Substitutions in a minibinder against a Rhabditida decarboxylase domain

The binder covers a surface made of the target's first helix, a neighboring loop and several strands, where exposed hydrophobic side chains lie among polar and charged ones. The target is a pyridoxal-dependent decarboxylase domain protein from Rhabditida, and the binder is a 92-residue helical miniprotein. All structures and binding effects here are predicted by computation, not measured.

Target sequence: MEGYRKQINMLMDHAAYFTQRIKETEGYEMVVDSPEFLNICFWYIPSKLRKLDPAEKKARLEKIAPKNKAKMKERGTTMVGYQPDKQRPNFFRMIISNQAITREDLDFLIKEIVDIGESL

Starting binder: GPSFAEEVLAALDPEKIEKKAKSDDPEVRVLYRIAADMAEKLEKGEKPDEENIRAAQDIFNKSPTRSRETQIALFVIYLLLQKNGYDFFDDQ

Each mutant is made from the current lead, initially the starting binder, and compared with it. Substitutions always refer to the binder.

The mutant p.Glu6Asp/p.Phe75Met/p.Leu79Val/p.Leu80Met is predicted to be tolerated, and the lead stays. In binder helix 5, Met75 keeps target Ile8 and Phe37 but loses Met12 and Leu38, while the shorter Val79 loses target Gln7. A new salt bridge from binder Asp6 to target Arg5 may offset the thinner packing.

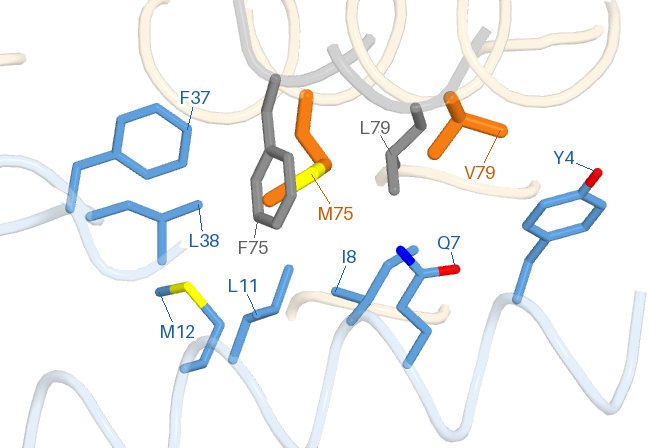
The p.Phe75Met/p.Leu79Val substitutions near target Tyr4, Ile8 and Phe37, with old side chains gray, new ones orange and target residues blue. Dashes in these pictures mark polar contacts in a single prediction; the discussion ignores those that don't recur across predictions.

With p.Phe75Trp/p.Phe89Pro, predicted binding is greatly reduced. Although larger, binder Trp75 loses target Ile8 and Met12, and proline in the binder's last loop gives up the phenylalanine's contacts with target Ile95 and Ser97. Either loss could be responsible.

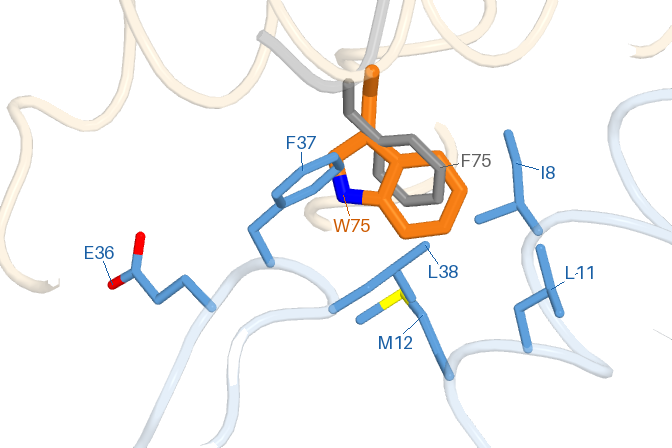
The p.Phe75Trp substitution near target Ile8, Met12, Phe37 and Leu38.

The calculation strongly disfavors p.Glu6Tyr/p.Phe89Val and cannot place the binder reliably. Binder Glu6 has no stable contact to lose, so shrinking Phe89 beside target Ile95 is the likelier cause, though this is unproven.

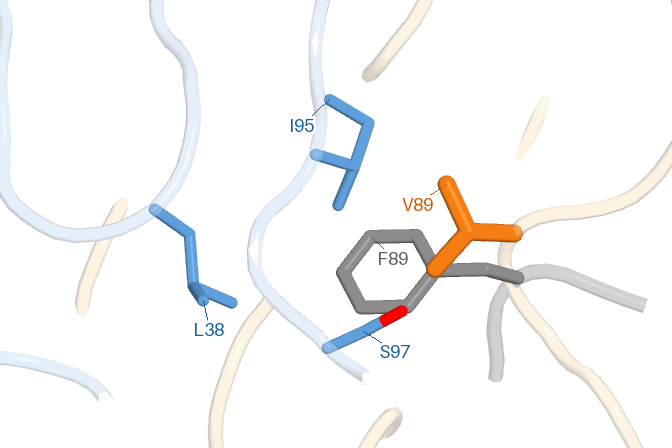
The p.Phe89Val substitution near target Leu38, Ile95 and Ser97.

Next, p.Ala5Tyr/p.Phe60Tyr/p.Asn61Tyr/p.Ser63Met ranks lower. Binder Tyr5 and Tyr60 add hydrogen bonds to target Asn9 and Arg93 respectively, and Met63 reaches target Phe37. However, replacing Asn61 in binder helix 4 removes its own hydrogen bond to Arg93, and binder Val8 leaves target Ile8. New contacts evidently need not mean a net gain.

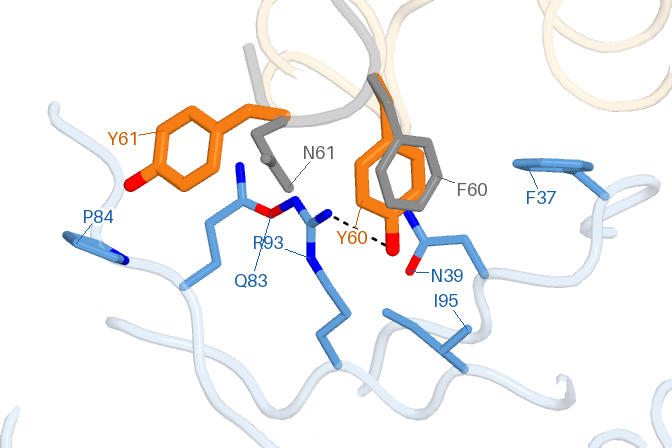
The p.Phe60Tyr/p.Asn61Tyr substitutions near target Asn39, Gln83 and Arg93.

Computed binding goes down sharply with p.Gln71Ile/p.Leu79His/p.Gln82Leu/p.Lys83Asn, and no dependable complex emerges. All the replaced residues line binder helix 5. Histidine brings polarity to where Leu79 lies against target Tyr4 and Ile8, and leucine cannot reproduce the hydrogen bond from Gln82 to target Gln7, so several causes are plausible.

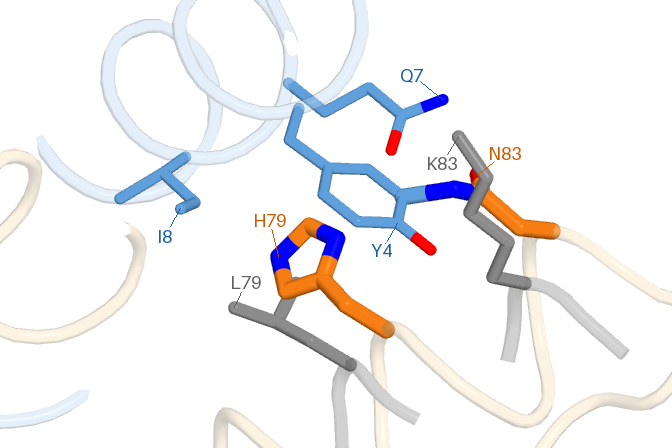
The p.Leu79His/p.Lys83Asn substitutions near target Tyr4, Gln7 and Ile8.

The substitution p.Thr65Gln is predicted to be advantageous and gives a new lead. Threonine in this binder loop only grazes target Val32, whereas the longer glutamine rests against it, and neighboring Pro64 gains target Val31. A closer fit to these valines probably explains the gain.

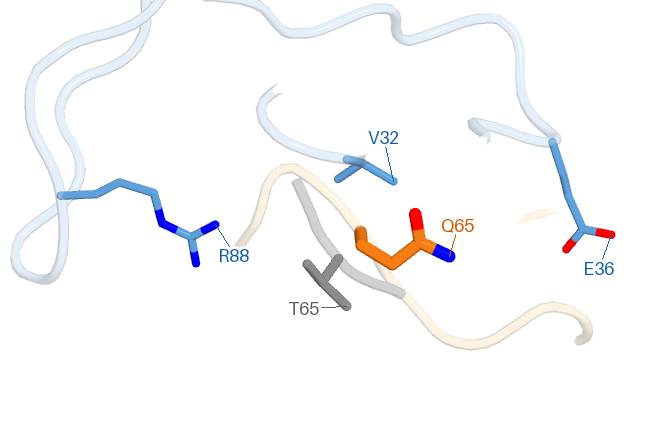
The p.Thr65Gln substitution near target Val32, Glu36 and Arg88.

For p.Lys83Val, predicted binding is greatly reduced. Binder Val83 still touches target Tyr4, but binder Leu79 loses that ring and Phe75 loses target Leu11. A short, branched side chain, which suits helices poorly, may unsettle this end of helix 5.

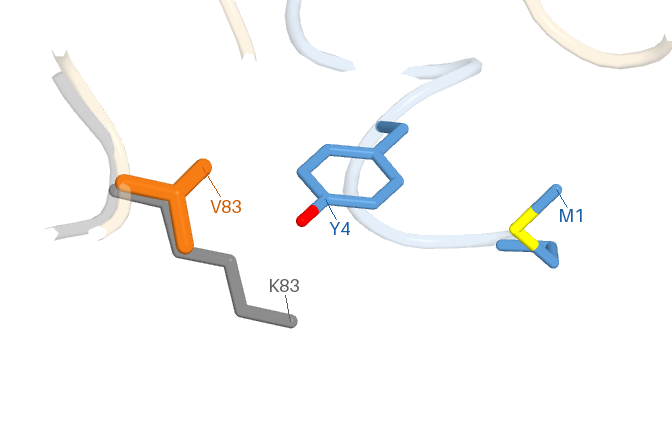
The p.Lys83Val substitution near target Met1 and Tyr4.

The pair p.Gln71Tyr/p.Phe75Arg ranks far lower. Binder Tyr71 adds a hydrogen bond to target Asn39, but Arg75 hardly engages the patch that phenylalanine covers: target Ile8, Leu11, Met12, Phe37 and Leu38. Putting a charge into this greasy site is probably the main cost.

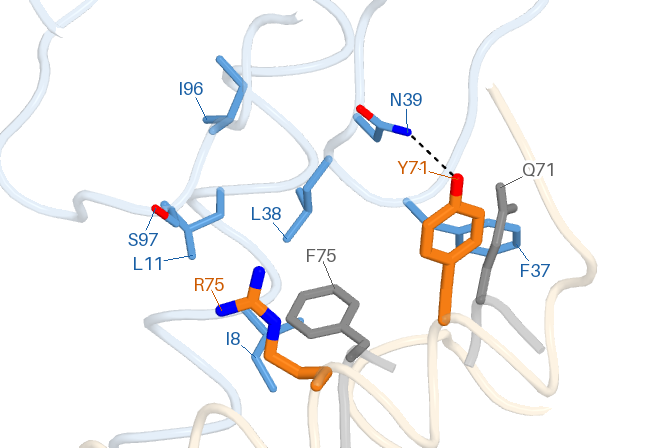
The p.Gln71Tyr/p.Phe75Arg substitutions near target Ile8, Phe37, Leu38 and Asn39.

The mutant p.Ala5Tyr/p.Leu9Gln/p.Leu12Phe/p.Asn61Gln is predicted to be severely damaging, with the binder's position left uncertain. Polar glutamine replaces binder Leu9, which lies against target Tyr4, Arg5 and Ile8, and the lengthened residue 61 may miss target Arg93. Individual effects cannot be separated.

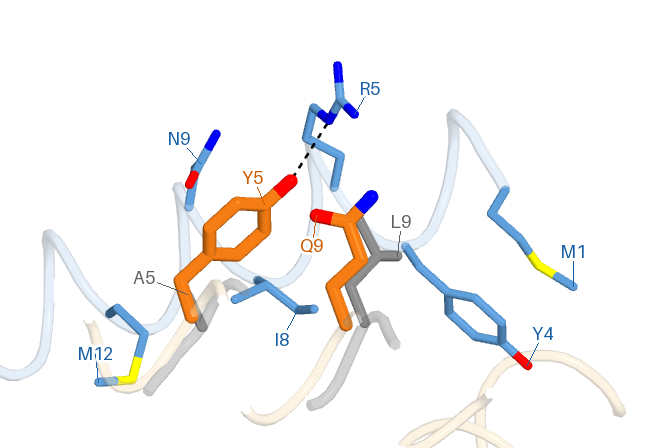
The p.Ala5Tyr/p.Leu9Gln substitutions near target Tyr4, Arg5, Ile8 and Asn9.

With p.Val8Leu/p.Phe89Tyr, computed binding falls steeply. Binder Leu8 now reaches target Phe37, but binder residues 60, 74 and 89 all lose it, and Tyr89 keeps only target Ile95. The larger leucine or the added hydroxyl may crowd a closely fitted cluster.

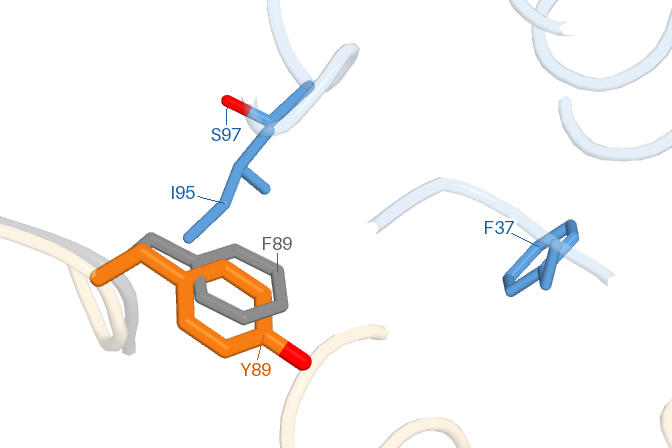
The p.Phe89Tyr substitution near target Phe37, Ile95 and Ser97.

The calculation disfavors p.Phe4Trp/p.Lys83Arg. In binder helix 1, Trp4 keeps target Met12, Glu36 and Phe37 and adds a hydrogen bond to the Glu36 backbone, while binder Arg83 still meets target Tyr4. The contacts do not explain the decline.

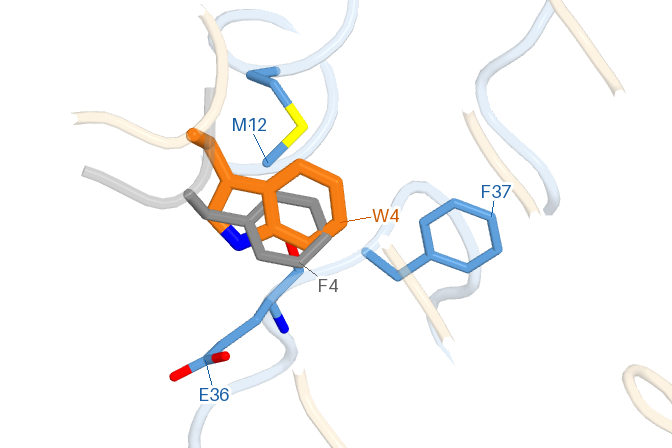
The p.Phe4Trp substitution near target Met12, Glu36 and Phe37.

Predicted binding is improved by p.Ala5Glu/p.Leu9Ile/p.Leu12Phe/p.Tyr78His, and all four carry forward. Binder Glu5 lies against target Ile8 and Met12, which alanine scarcely reaches, and Phe12 spans target Met1 as well as Tyr4. Binder Ile9 loses Tyr4, while His78 preserves a hydrogen bond to the target Ser97 backbone. Fuller coverage of the target helix may be the benefit, but no single substitution can be credited.

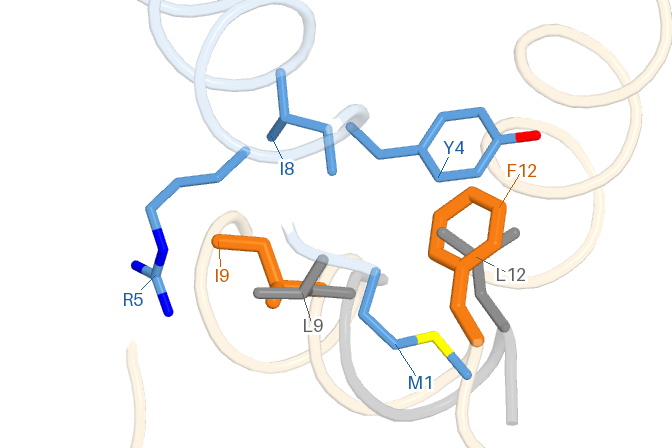
The p.Leu9Ile/p.Leu12Phe substitutions near target Met1, Tyr4, Arg5 and Ile8.

The mutant p.Gln65Asp/p.Arg68Ala ranks much lower. Binder Asp65 trades contact with target Val32 for a salt bridge to Arg88, and Ala68 gives up arginine's salt bridge to target Glu36. Binder Pro64 also leaves target Val31, so the new ion pair apparently cannot repay the combined losses.

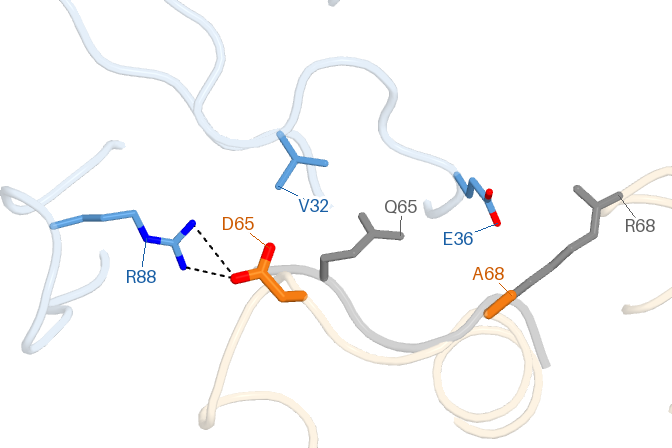
The p.Gln65Asp/p.Arg68Ala substitutions near target Val32, Glu36 and Arg88.

Computed binding also goes down greatly with p.Glu5Leu/p.Gln92Trp. Binder Leu5 keeps target Ile8 and swaps Met12 for Asn9, while the terminal Trp92 finds no lasting partner where glutamine brushes target Met79 and Ile95. Binder His78 loses its hydrogen bond to target Ser97, suggesting a wider shift in fit.

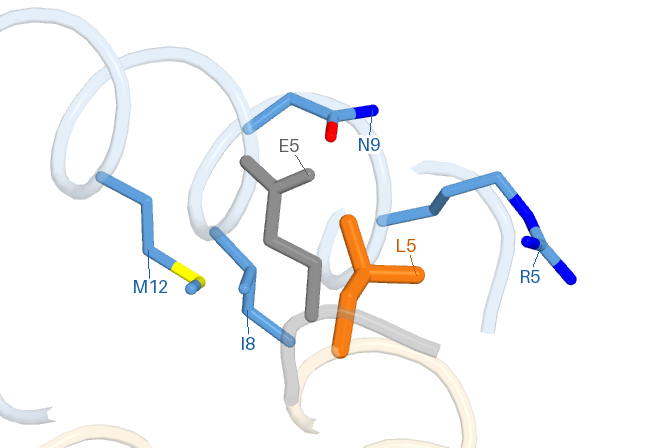
The p.Glu5Leu substitution near target Arg5, Ile8, Asn9 and Met12.

On its own, p.Gln71Ala leaves predicted binding essentially unchanged and is not kept. Alanine still touches target Phe37, so the long amide seems dispensable. Binder Arg68 loses its salt bridge to target Glu36 while Glu5 gains one to target Arg5, perhaps an even exchange.

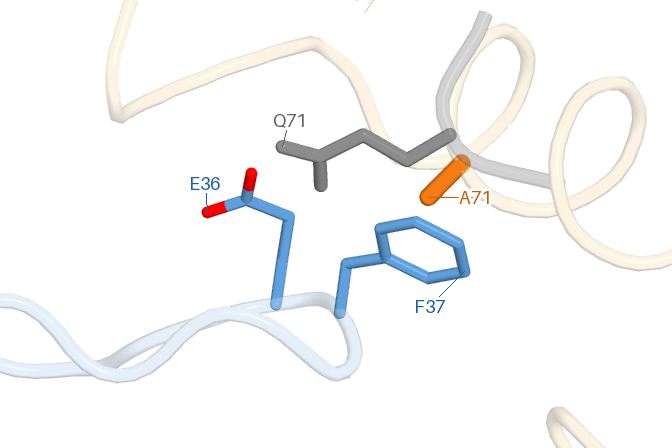
The p.Gln71Ala substitution near target Glu36 and Phe37.

The combination p.Pro64Ile/p.Gln71Ala/p.Phe75Met/p.His78Tyr is disfavored by the calculation. Binder Ile64 retains proline's partners, target Val31, Val32, Cys41 and Phe91, but lacks the ring that stiffens a loop. Binder Met75 loses target Leu11 and Met12, and Tyr78 keeps the hydrogen bond to target Ser97. Looser packing or a more flexible loop could be responsible.

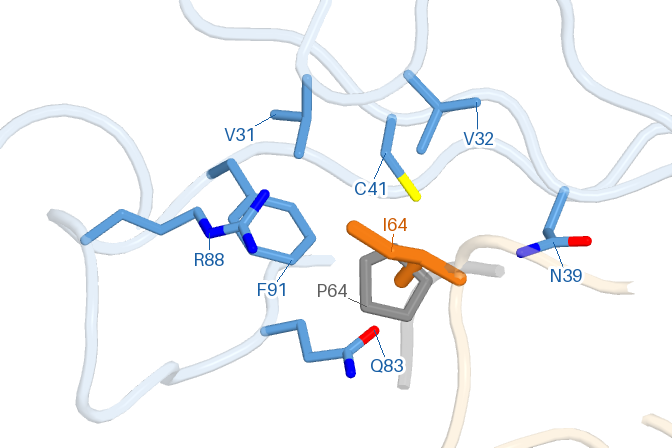
The p.Pro64Ile substitution near target Val31, Val32, Cys41 and Phe91.

The pair p.Leu74Ile/p.Lys83Glu is predicted to be tolerated, leaving the lead in place. Binder Ile74 keeps target Phe37, and Glu83 exchanges contact with target Tyr4 for a hydrogen bond to Gln7. Given the valine result, position 83 may need a long polar side chain more than a positive charge.

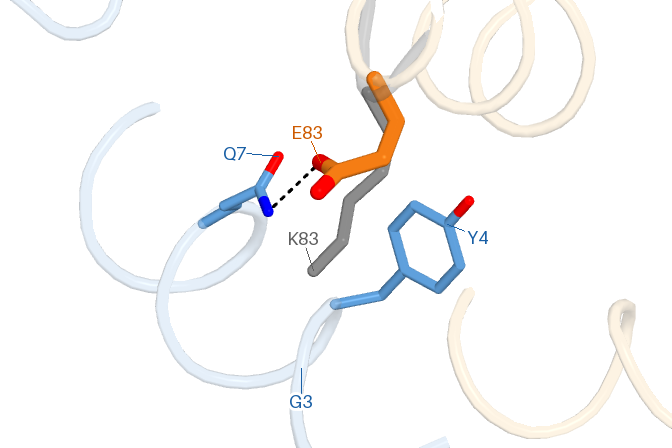
The p.Lys83Glu substitution near target Gly3, Tyr4 and Gln7.

With p.Gln71Ala/p.Asp87Ala, computed binding goes up, and this mutant becomes the lead. Binder Ala71 again touches target Phe37, Glu5 pairs with target Arg5, and Ile9 gains target Tyr4. Since p.Gln71Ala alone is neutral, p.Asp87Ala appears to contribute. Neither residue at loop position 87 makes lasting target contact, so the effect is probably indirect.

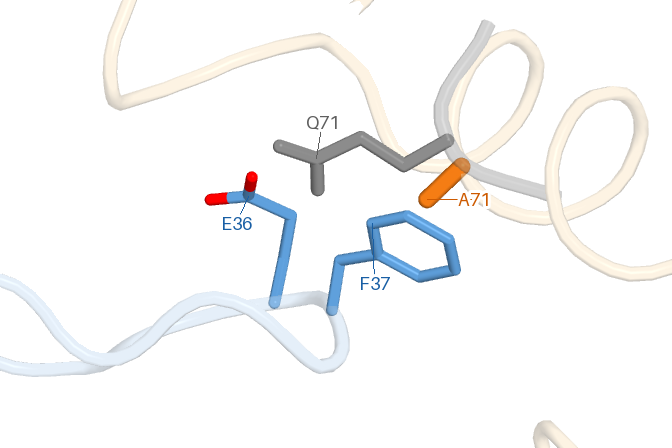
The p.Gln71Ala substitution near target Glu36 and Phe37.

The calculation strongly disfavors p.Glu5Met/p.Phe12Asn. Binder Met5 keeps glutamate's neighbors but cannot form its salt bridge to target Arg5, and the small, polar Asn12 loses target Met1. Binder Ile9 also leaves target Tyr4, suggesting a weaker hold on the target helix.

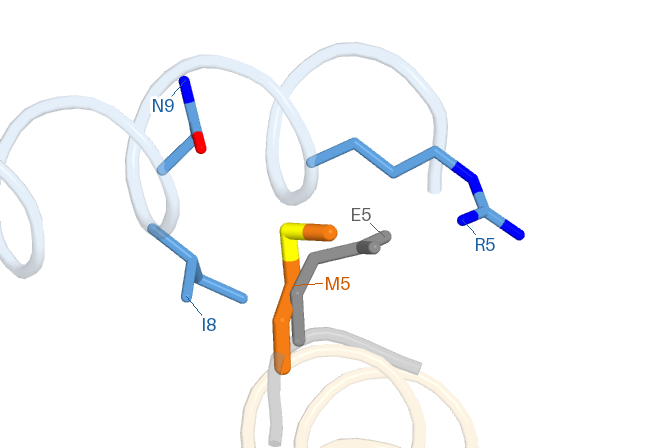
The p.Glu5Met substitution near target Arg5, Ile8 and Asn9.

The best design overall carries p.Ala5Glu/p.Leu9Ile/p.Leu12Phe/p.Thr65Gln/p.Gln71Ala/p.Tyr78His/p.Asp87Ala. It ranks far higher than the starting binder, and its interface is predicted with confidence.

Final binder: GPSFEEEVIAAFDPEKIEKKAKSDDPEVRVLYRIAADMAEKLEKGEKPDEENIRAAQDIFNKSPQRSRETAIALFVIHLLLQKNGYAFFDDQ

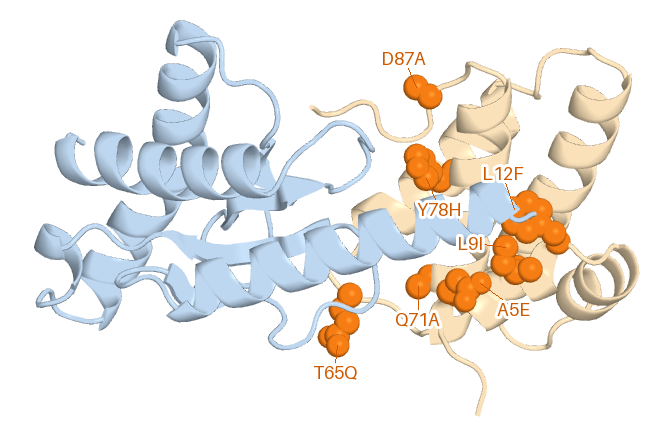
The final complex, with the target pale blue, the binder pale orange and side chains that differ from the start as orange spheres.

The predictions favor a hydrophobic center, with binder Phe75 covering target Ile8, Leu11, Met12, Phe37 and Leu38, and binder Phe60 and Phe89 meeting target Phe37 and Ile95. Along the target's first helix, they favor nonpolar binder residues at 8, 9, 12 and 79, with Glu5 facing target Arg5. Binder Pro64 and Gln65 fit against the target valines, while Asn61, Arg66 and Gln82 supply polar contacts to target Arg93, Glu36 and Gln7 respectively. Alanine suffices at binder position 71.

The clearest substitution to avoid is valine at binder position 83. The calculation also disfavors tryptophan or arginine at 75, every tested replacement of Phe89 or Asn61, and leucine or methionine in place of Glu5, although these all appear only alongside other substitutions.